# Mutating a nanobody against a helix-turn-helix regulator

Target, a helix-turn-helix transcriptional regulator from Actinomycetaceae: MSFSTASGPDEAPEPYLLNAAQAAEFLSIKPGTLRTWRSQGRGPACVMISSRAVRYRVEDLKAWADALLVGGDRR

Starting nanobody: QVQLVESGGGLVQAGGSLRLSCVVSGSDFIILAMGWYRQAPGKQRELVAAINLLESIKYVDSVKGRFTISKDNAKKTVYLQMNSLKPEDTADYFCNLKIDGGDIVDVWGQGTQVTVSS

Predicted structure:
């Protein structure tokens, strides 16, 4: 499938897609924490853009953090 | 290990104010969210206010405009300022942390009683 007719005037803002170091800074945690969470299948959703590169959408970081505010029965 | 010490509960007349505090101690964990829950006799425990690591805040509708959650990261303390108290606010108030120290778990305080007389 292609979107060759997309006449979007705008490139997506770089700041909404963060590398692991930027995402850790956004959450005020250590970068190793995100790597540990990924290896354990937990933490914010991420996108593997290659076998060696991960990105985090800012909206997914916020959604993950907001889920922590939901009523207190979490395992 | 994680320890929570709650304070600030008591008896107050309707319309009054109280400030709850919860001091967190311990190491080797990440605080993901902090909050206050309450449980009145015969009712289920309900969220009152919570704040996450991005400083987003959620309140139950019945306390909006009257209660304010805040935290002091240097003192590892979360506060609940409770103004314009009503008899229906009478409950046992519990500090809650969501932490990660290998697993994500909830840690609860022992509770502090708030009684609002009419």
């Amino acid at each position: 499938m292609s979107f060759s007719t997309a006449s979007g005037p705008d490139e997506a803002p770089e700041p909404y897609l963060l590398n692991a170091a930027q995402a850790a800074e956004f959450l005020s945690i250590k970068p190793g924490t995100l790597r540990t969470w990924r290896s354990q299948g937990r933490g914010p959703a991420c996108v593997m853009i290659s076998s060696r590169a991960v990105r985090y959408r800012v909206e997914d970081l916020k959604a993950w953090a907001d889920a922590l505010l939901v009523g207190g029965d979490r395992r | 290990q994680v320890q929570l010490v709650e304070s600030g509960g008591g008896l107050v007349q309707a319309g009054g104010s109280l400030r709850l505090s919860c001091v967190v101690s311990g190491s080797d964990f990440i605080i993901l969210a902090m909050g206050w829950y309450r449980q009145a006799p015969g009712k289920q425990r309900e969220l009152v206010a919570a704040i996450n690591l991005l400083e987003s805040i959620k309140y139950v509708d019945s306390v909006k405009g009257r209660f304010t959650i805040s935290k002091d990261n240097a003192k590892k303390t979360v506060y609940l300022q409770m103004n314009s108290l009503k008899p229906e606010d009478t409950a046992d108030y519990f500090c809650n942390l969501k932490i990660d120290g290998g697993d994500i778990v909830d840690v609860w305080g022992q509770g502090t009683q708030v009684t609002v007389s009419s």

The nanobody's CDR2 loop lay against target Phe26, Leu27 and the helix spanning Lys62 to Leu69. CDR1 met target Thr33, Trp37 and Leu68, while CDR3 reached target Trp37, Arg42 and Leu68. Residues are numbered sequentially along each chain, not by an antibody scheme. All structures and mutation effects were computed predictions, not measurements.

## Around target Leu68 and Ala65

Design 1 combined I30V and K98Q. Binder Ile30 had rested on target Thr33, and binder Lys98 on target Leu68. The result was a poorer predicted binder than the start. Val30 only grazed target Ile29, and Gln98 target Leu68 and Arg74, suggesting that the shorter side chains gave up useful packing.

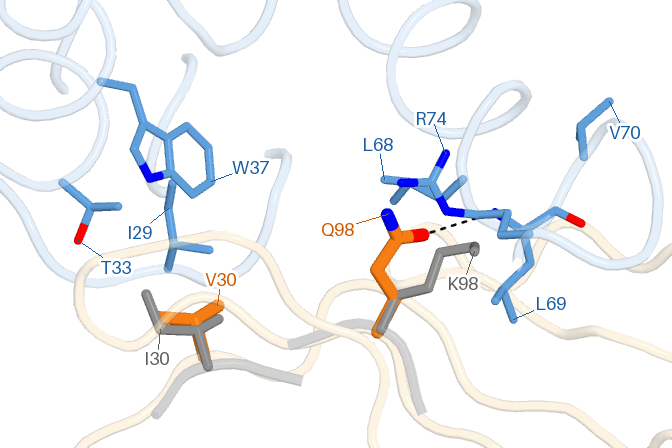
K98Q and I30V near target Thr33 and Leu68, with old side chains gray, new ones orange and target residues blue. Each close-up shows one of several predicted models, with close polar atoms joined by dashes; the text follows the consensus of the predictions, so the two can differ.

Design 2 carried L54M and I104T. Binder Leu54 had sat among target Phe26, Leu27, Lys62 and Ala65, while binder Ile104 brushed target Arg42. The pair was predicted to be damaging. Met54 kept those neighbors and added target Leu61, and Thr104 stayed peripheral, so the contacts did not explain the loss.

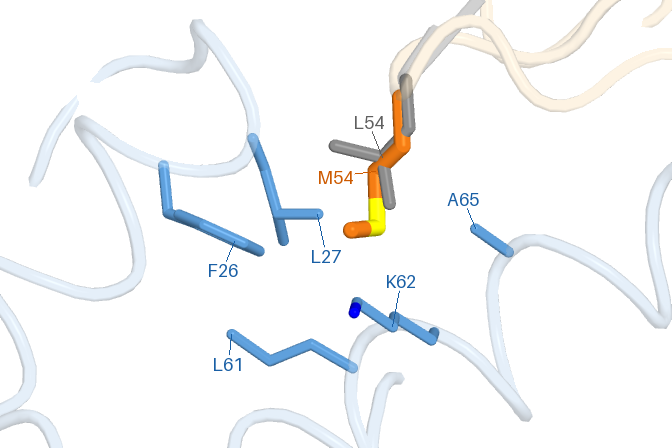
L54M among target Phe26, Leu27, Leu61, Lys62 and Ala65.

Design 3 made L54I in the same pocket, with I57T at a residue skimming target Leu69. It was a better predicted binder and became the working design. Both positions kept their partners. Beta-branched isoleucine may have fitted the pocket better, or polar threonine may have suited the interface edge.

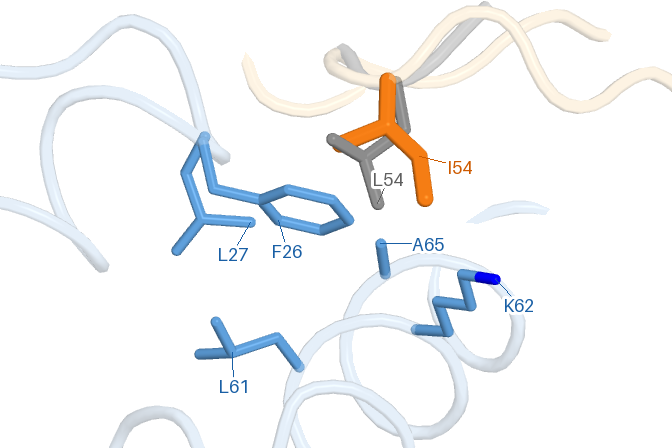
L54I beside target Phe26, Leu27, Lys62 and Ala65.

Design 4 introduced N52Y and L53F. In the working design, binder Asn52 hydrogen-bonded to the target's Ala65 backbone and Asp66, and binder Leu53 lay against target Leu27 and Trp64. The mutations were predicted to be severely damaging. No reliable binding pose emerged, perhaps because one or both rings were too bulky to sit beside the helix.

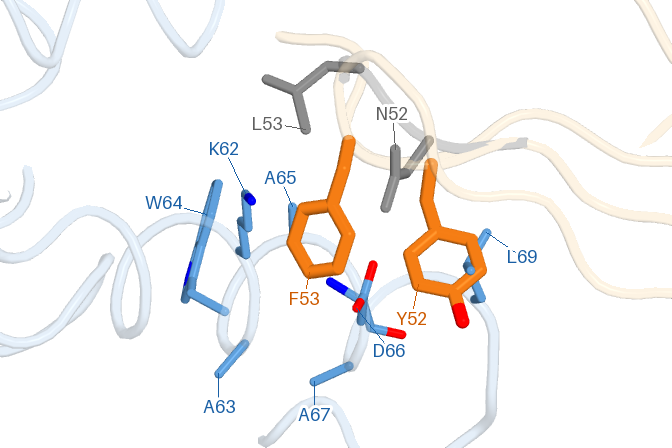
L53F and N52Y laid onto the earlier design's pose, near target Trp64, Ala65 and Asp66.

## The Trp37 and Arg42 side of the target

Design 5 paired L32V with G102W. Binder Leu32 had bridged target Trp37 and Leu68, and binder Gly102 had just reached target Arg42. This gave a poorer predicted binder than the working design. Val32 retained both partners and Trp102 remained marginal, while binder Asp100 and Gly101 gained contacts, leaving the cause unclear.

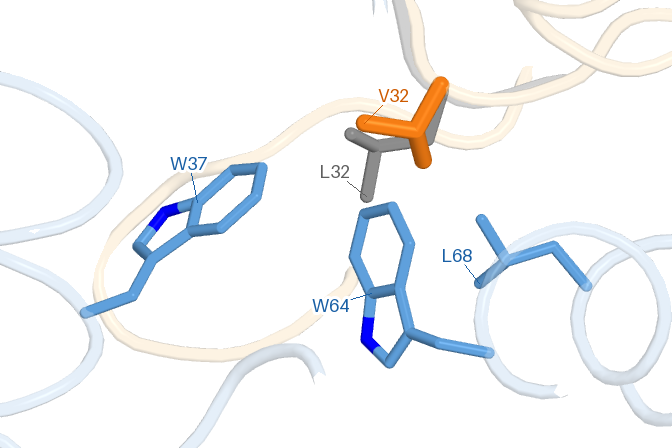
L32V with target Trp37, Trp64 and Leu68.

In design 6, T57L and I104Q replaced residues in light contact with target Leu69 and Arg42, respectively. They were predicted to be tolerated, without benefit, and were not kept. Leu57 still skimmed target Leu69, and Gln104 brushed target Leu68. Binder Asn52 lost its bond to target Asp66, possibly offset by new packing of binder Asp100 against target Trp37.

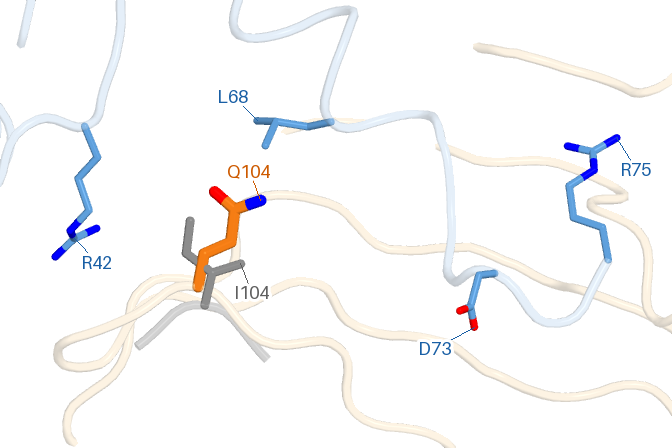
I104Q near target Arg42 and Leu68.

Design 7 brought in K98F, where lysine had leaned on target Leu68, and V105K, where valine had no consistent partner. Predicted binding was essentially unchanged, and the working design stood. Phe98 lay against target Leu68 and Arg74, and binder Asn96 and Ile104 picked up contacts. The ring plausibly substituted for lysine's long hydrocarbon stem.

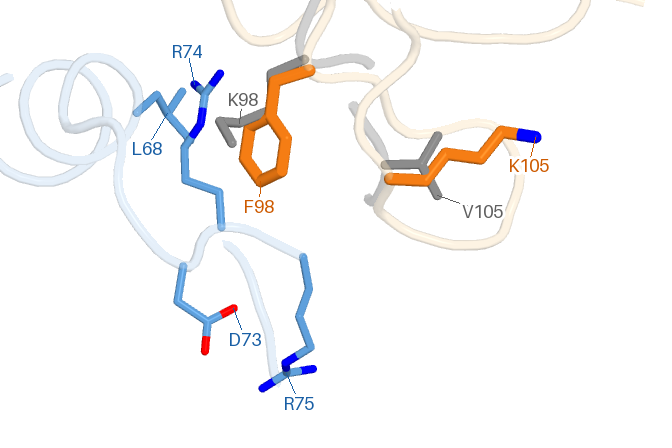
K98F and V105K with target Leu68, Asp73 and Arg74.

## CDR2 and its neighboring loops

Design 8 joined N52F, at the asparagine bonded to target Ala65 and Asp66, with V105G, away from any steady contact. It was a far poorer predicted binder and could not be placed with confidence. Phenylalanine adds bulk and lacks side-chain hydrogen bonding, making position 52 the likelier cause, though glycine could also have loosened CDR3.

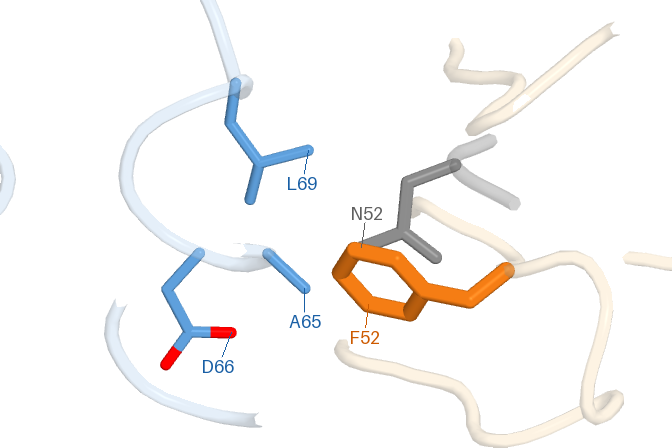
N52F beside target Ala65, Asp66 and Leu69.

Design 9 contained I54P and G102R. Binder Ile54 had occupied the pocket by target Phe26, and binder Gly102 had bordered target Arg42. Heavy damage to binding was predicted, and the pose was uncertain. Proline may have distorted the CDR2 backbone, or the new arginine may have been repelled by target Arg42.

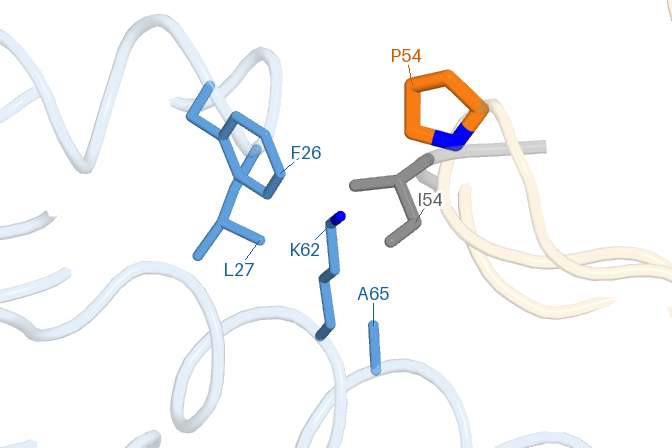
I54P laid onto the earlier design's pose, among target Phe26, Leu27, Lys62 and Ala65.

Design 10 made L53P and D100E. Binder Leu53 had contacted target Leu27 and Trp64, while binder Asp100 formed a hydrogen bond to target Trp37 and a salt bridge to target Arg42. The pair was predicted to be very damaging. Glu100 preserved both interactions, but Pro53 scarcely reached target Leu27 and Ser28, and binder Ile54 and Lys98 lost packing. This pointed toward the proline.

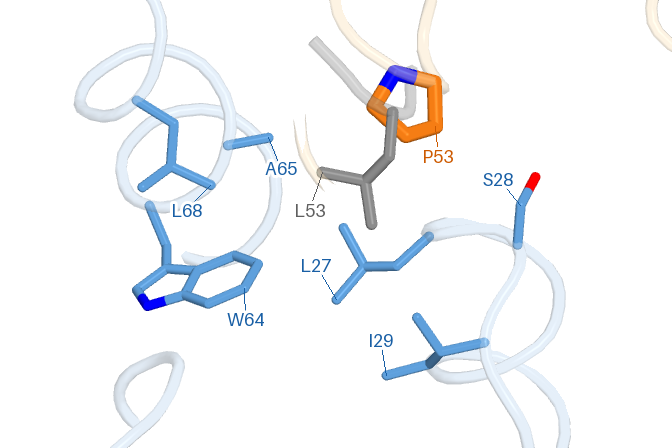
L53P near target Leu27, Ser28 and Trp64.

Design 11 coupled I51V, on the fringe of target Leu69, with L53F, at the contact with target Leu27 and Trp64. A much poorer predicted binder resulted, with no dependable pose. Because binder Asn52 was intact here, the result suggested that a ring at 53 was itself hard to accommodate, although I51V could have contributed.

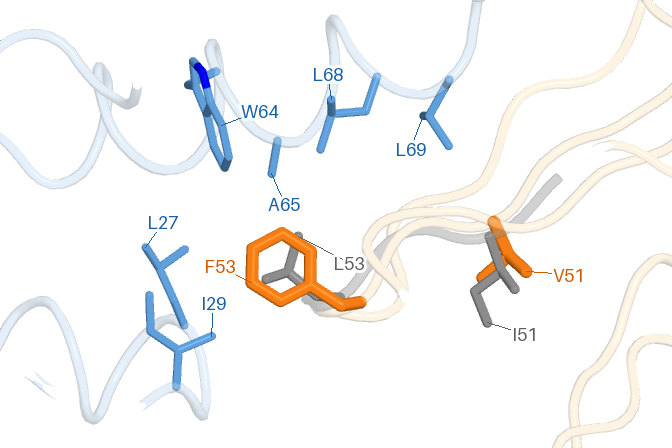
L53F and I51V with target Leu27, Trp64 and Leu69.

Design 12 put the same I51V alongside L32G, at the leucine spanning target Trp37 and Leu68. The combination was predicted to be damaging. Val51 still grazed target Leu69, whereas Gly32 lost target Trp37 and hardly met target Leu68. Removing the side chain probably left that hydrophobic patch uncovered.

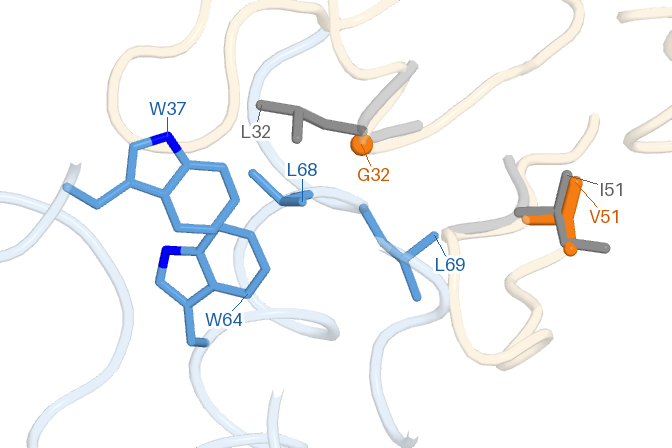
L32G and I51V with target Trp37, Leu68 and Leu69.

## CDR3 and the target's C-terminal loop

Design 13 replaced two binder aspartates through D103G and D106Q; neither had held a stable target contact. The pair was predicted to be advantageous and entered the working design. Gly103 lightly touched target Arg42, and Gln106 target Gly71 and Asp73. Binder Lys98 gained hydrogen bonds to the backbone of target Leu68 and Val70, and binder Leu53 reached target Ala65. Less negative charge near target Asp73, or added flexibility, may have let CDR3 settle closer.

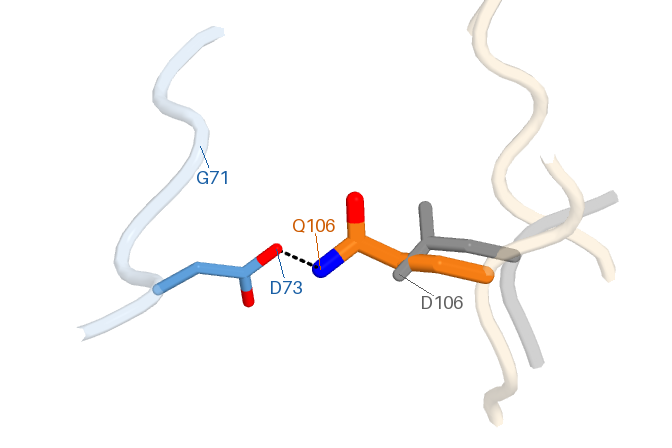
D106Q beside target Gly71 and Asp73.

## The target's helical face

Design 14 carried L53Y and the reversion T57I. Binder Leu53 had nestled against target Leu27, Trp64 and Ala65, with binder Thr57 at the edge of target Leu69. It was a far poorer predicted binder than the new working design. No trustworthy pose was found, as with phenylalanine at 53, consistent with a space too tight for rings.

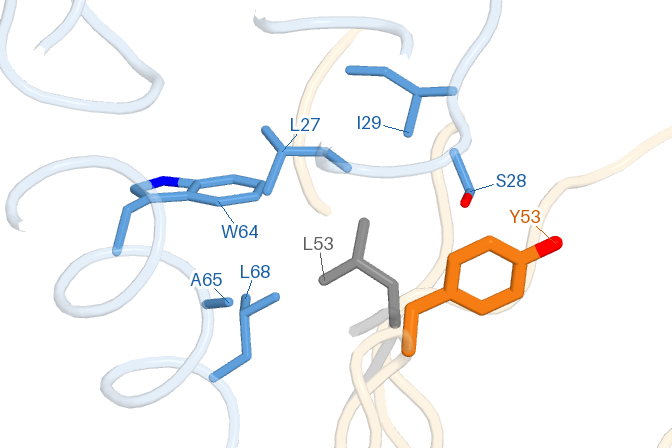
L53Y among target Leu27, Trp64 and Ala65.

Design 15 combined L32A, at the contact with target Trp37 and Leu68, and G103N, close to target Arg42. These were predicted to be strongly damaging. Asn103 hydrogen-bonded to that arginine, but Ala32 only brushed target Leu68, and binder Leu53 and Lys98 lost their contacts with target Ala65 and Val70. The new bond apparently could not replace the lost packing.

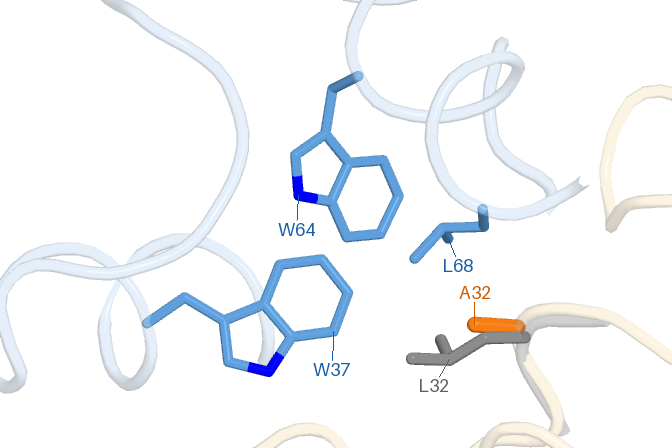
L32A facing target Trp37, Trp64 and Leu68.

Design 16 introduced I30L and N52H. Binder Ile30 had rested on target Thr33, and binder Asn52 had bonded to target Ala65 and Asp66. Predicted binding was much poorer. Leu30 shifted to target Ile29 and Trp37. His52 kept the bond to target Asp66 but lost the backbone bond, and binder Ala33, Leu53 and Ser56 also lost contacts. The larger imidazole may have pushed CDR2 off the helix.

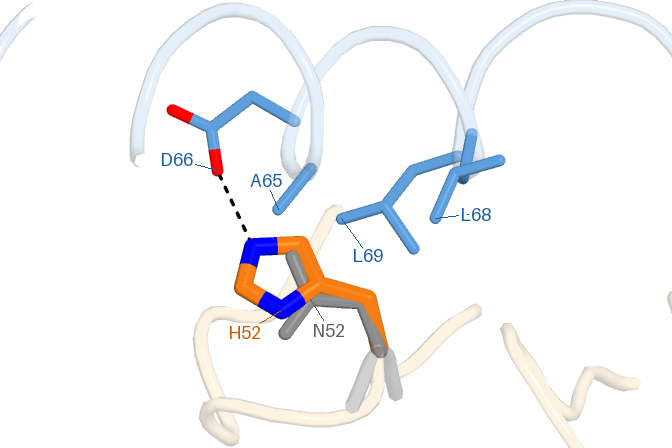
N52H beside target Ala65, Asp66 and Leu69.

## The interface as a whole

Design 13 was the best overall, carrying L54I, I57T, D103G and D106Q. It was a far better predicted binder than the start, with an interface modelled at moderate confidence.

Its sequence: QVQLVESGGGLVQAGGSLRLSCVVSGSDFIILAMGWYRQAPGKQRELVAAINLIESTKYVDSVKGRFTISKDNAKKTVYLQMNSLKPEDTADYFCNLKIDGGGIVQVWGQGTQVTVSS

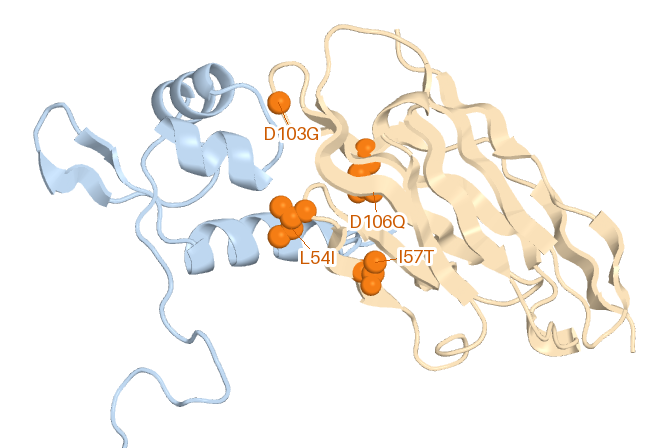
The final complex, with the target pale blue, the binder pale orange and side chains that differ from the start as orange spheres.

Because mutations came in pairs, preferences at single positions remained inferences. The predictions favored medium-sized aliphatic side chains on the hydrophobic face: binder Leu32 on target Trp37 and Leu68, binder Leu53 on target Leu27 and Trp64, and binder Ile54 in the pocket by target Phe26. Polar anchors accompanied them, with compact binder Asn52 bonding to target Ala65 and Asp66, and acidic binder Asp100 meeting target Trp37 and Arg42.

The predictions also favored a side chain at binder position 98 able to cover target Leu68, either lysine or phenylalanine, and neutral residues in place of the binder's aspartates at 103 and 106. They disfavored rings at binder positions 52 and 53, proline at 53 or 54, and side chains smaller than leucine at 32.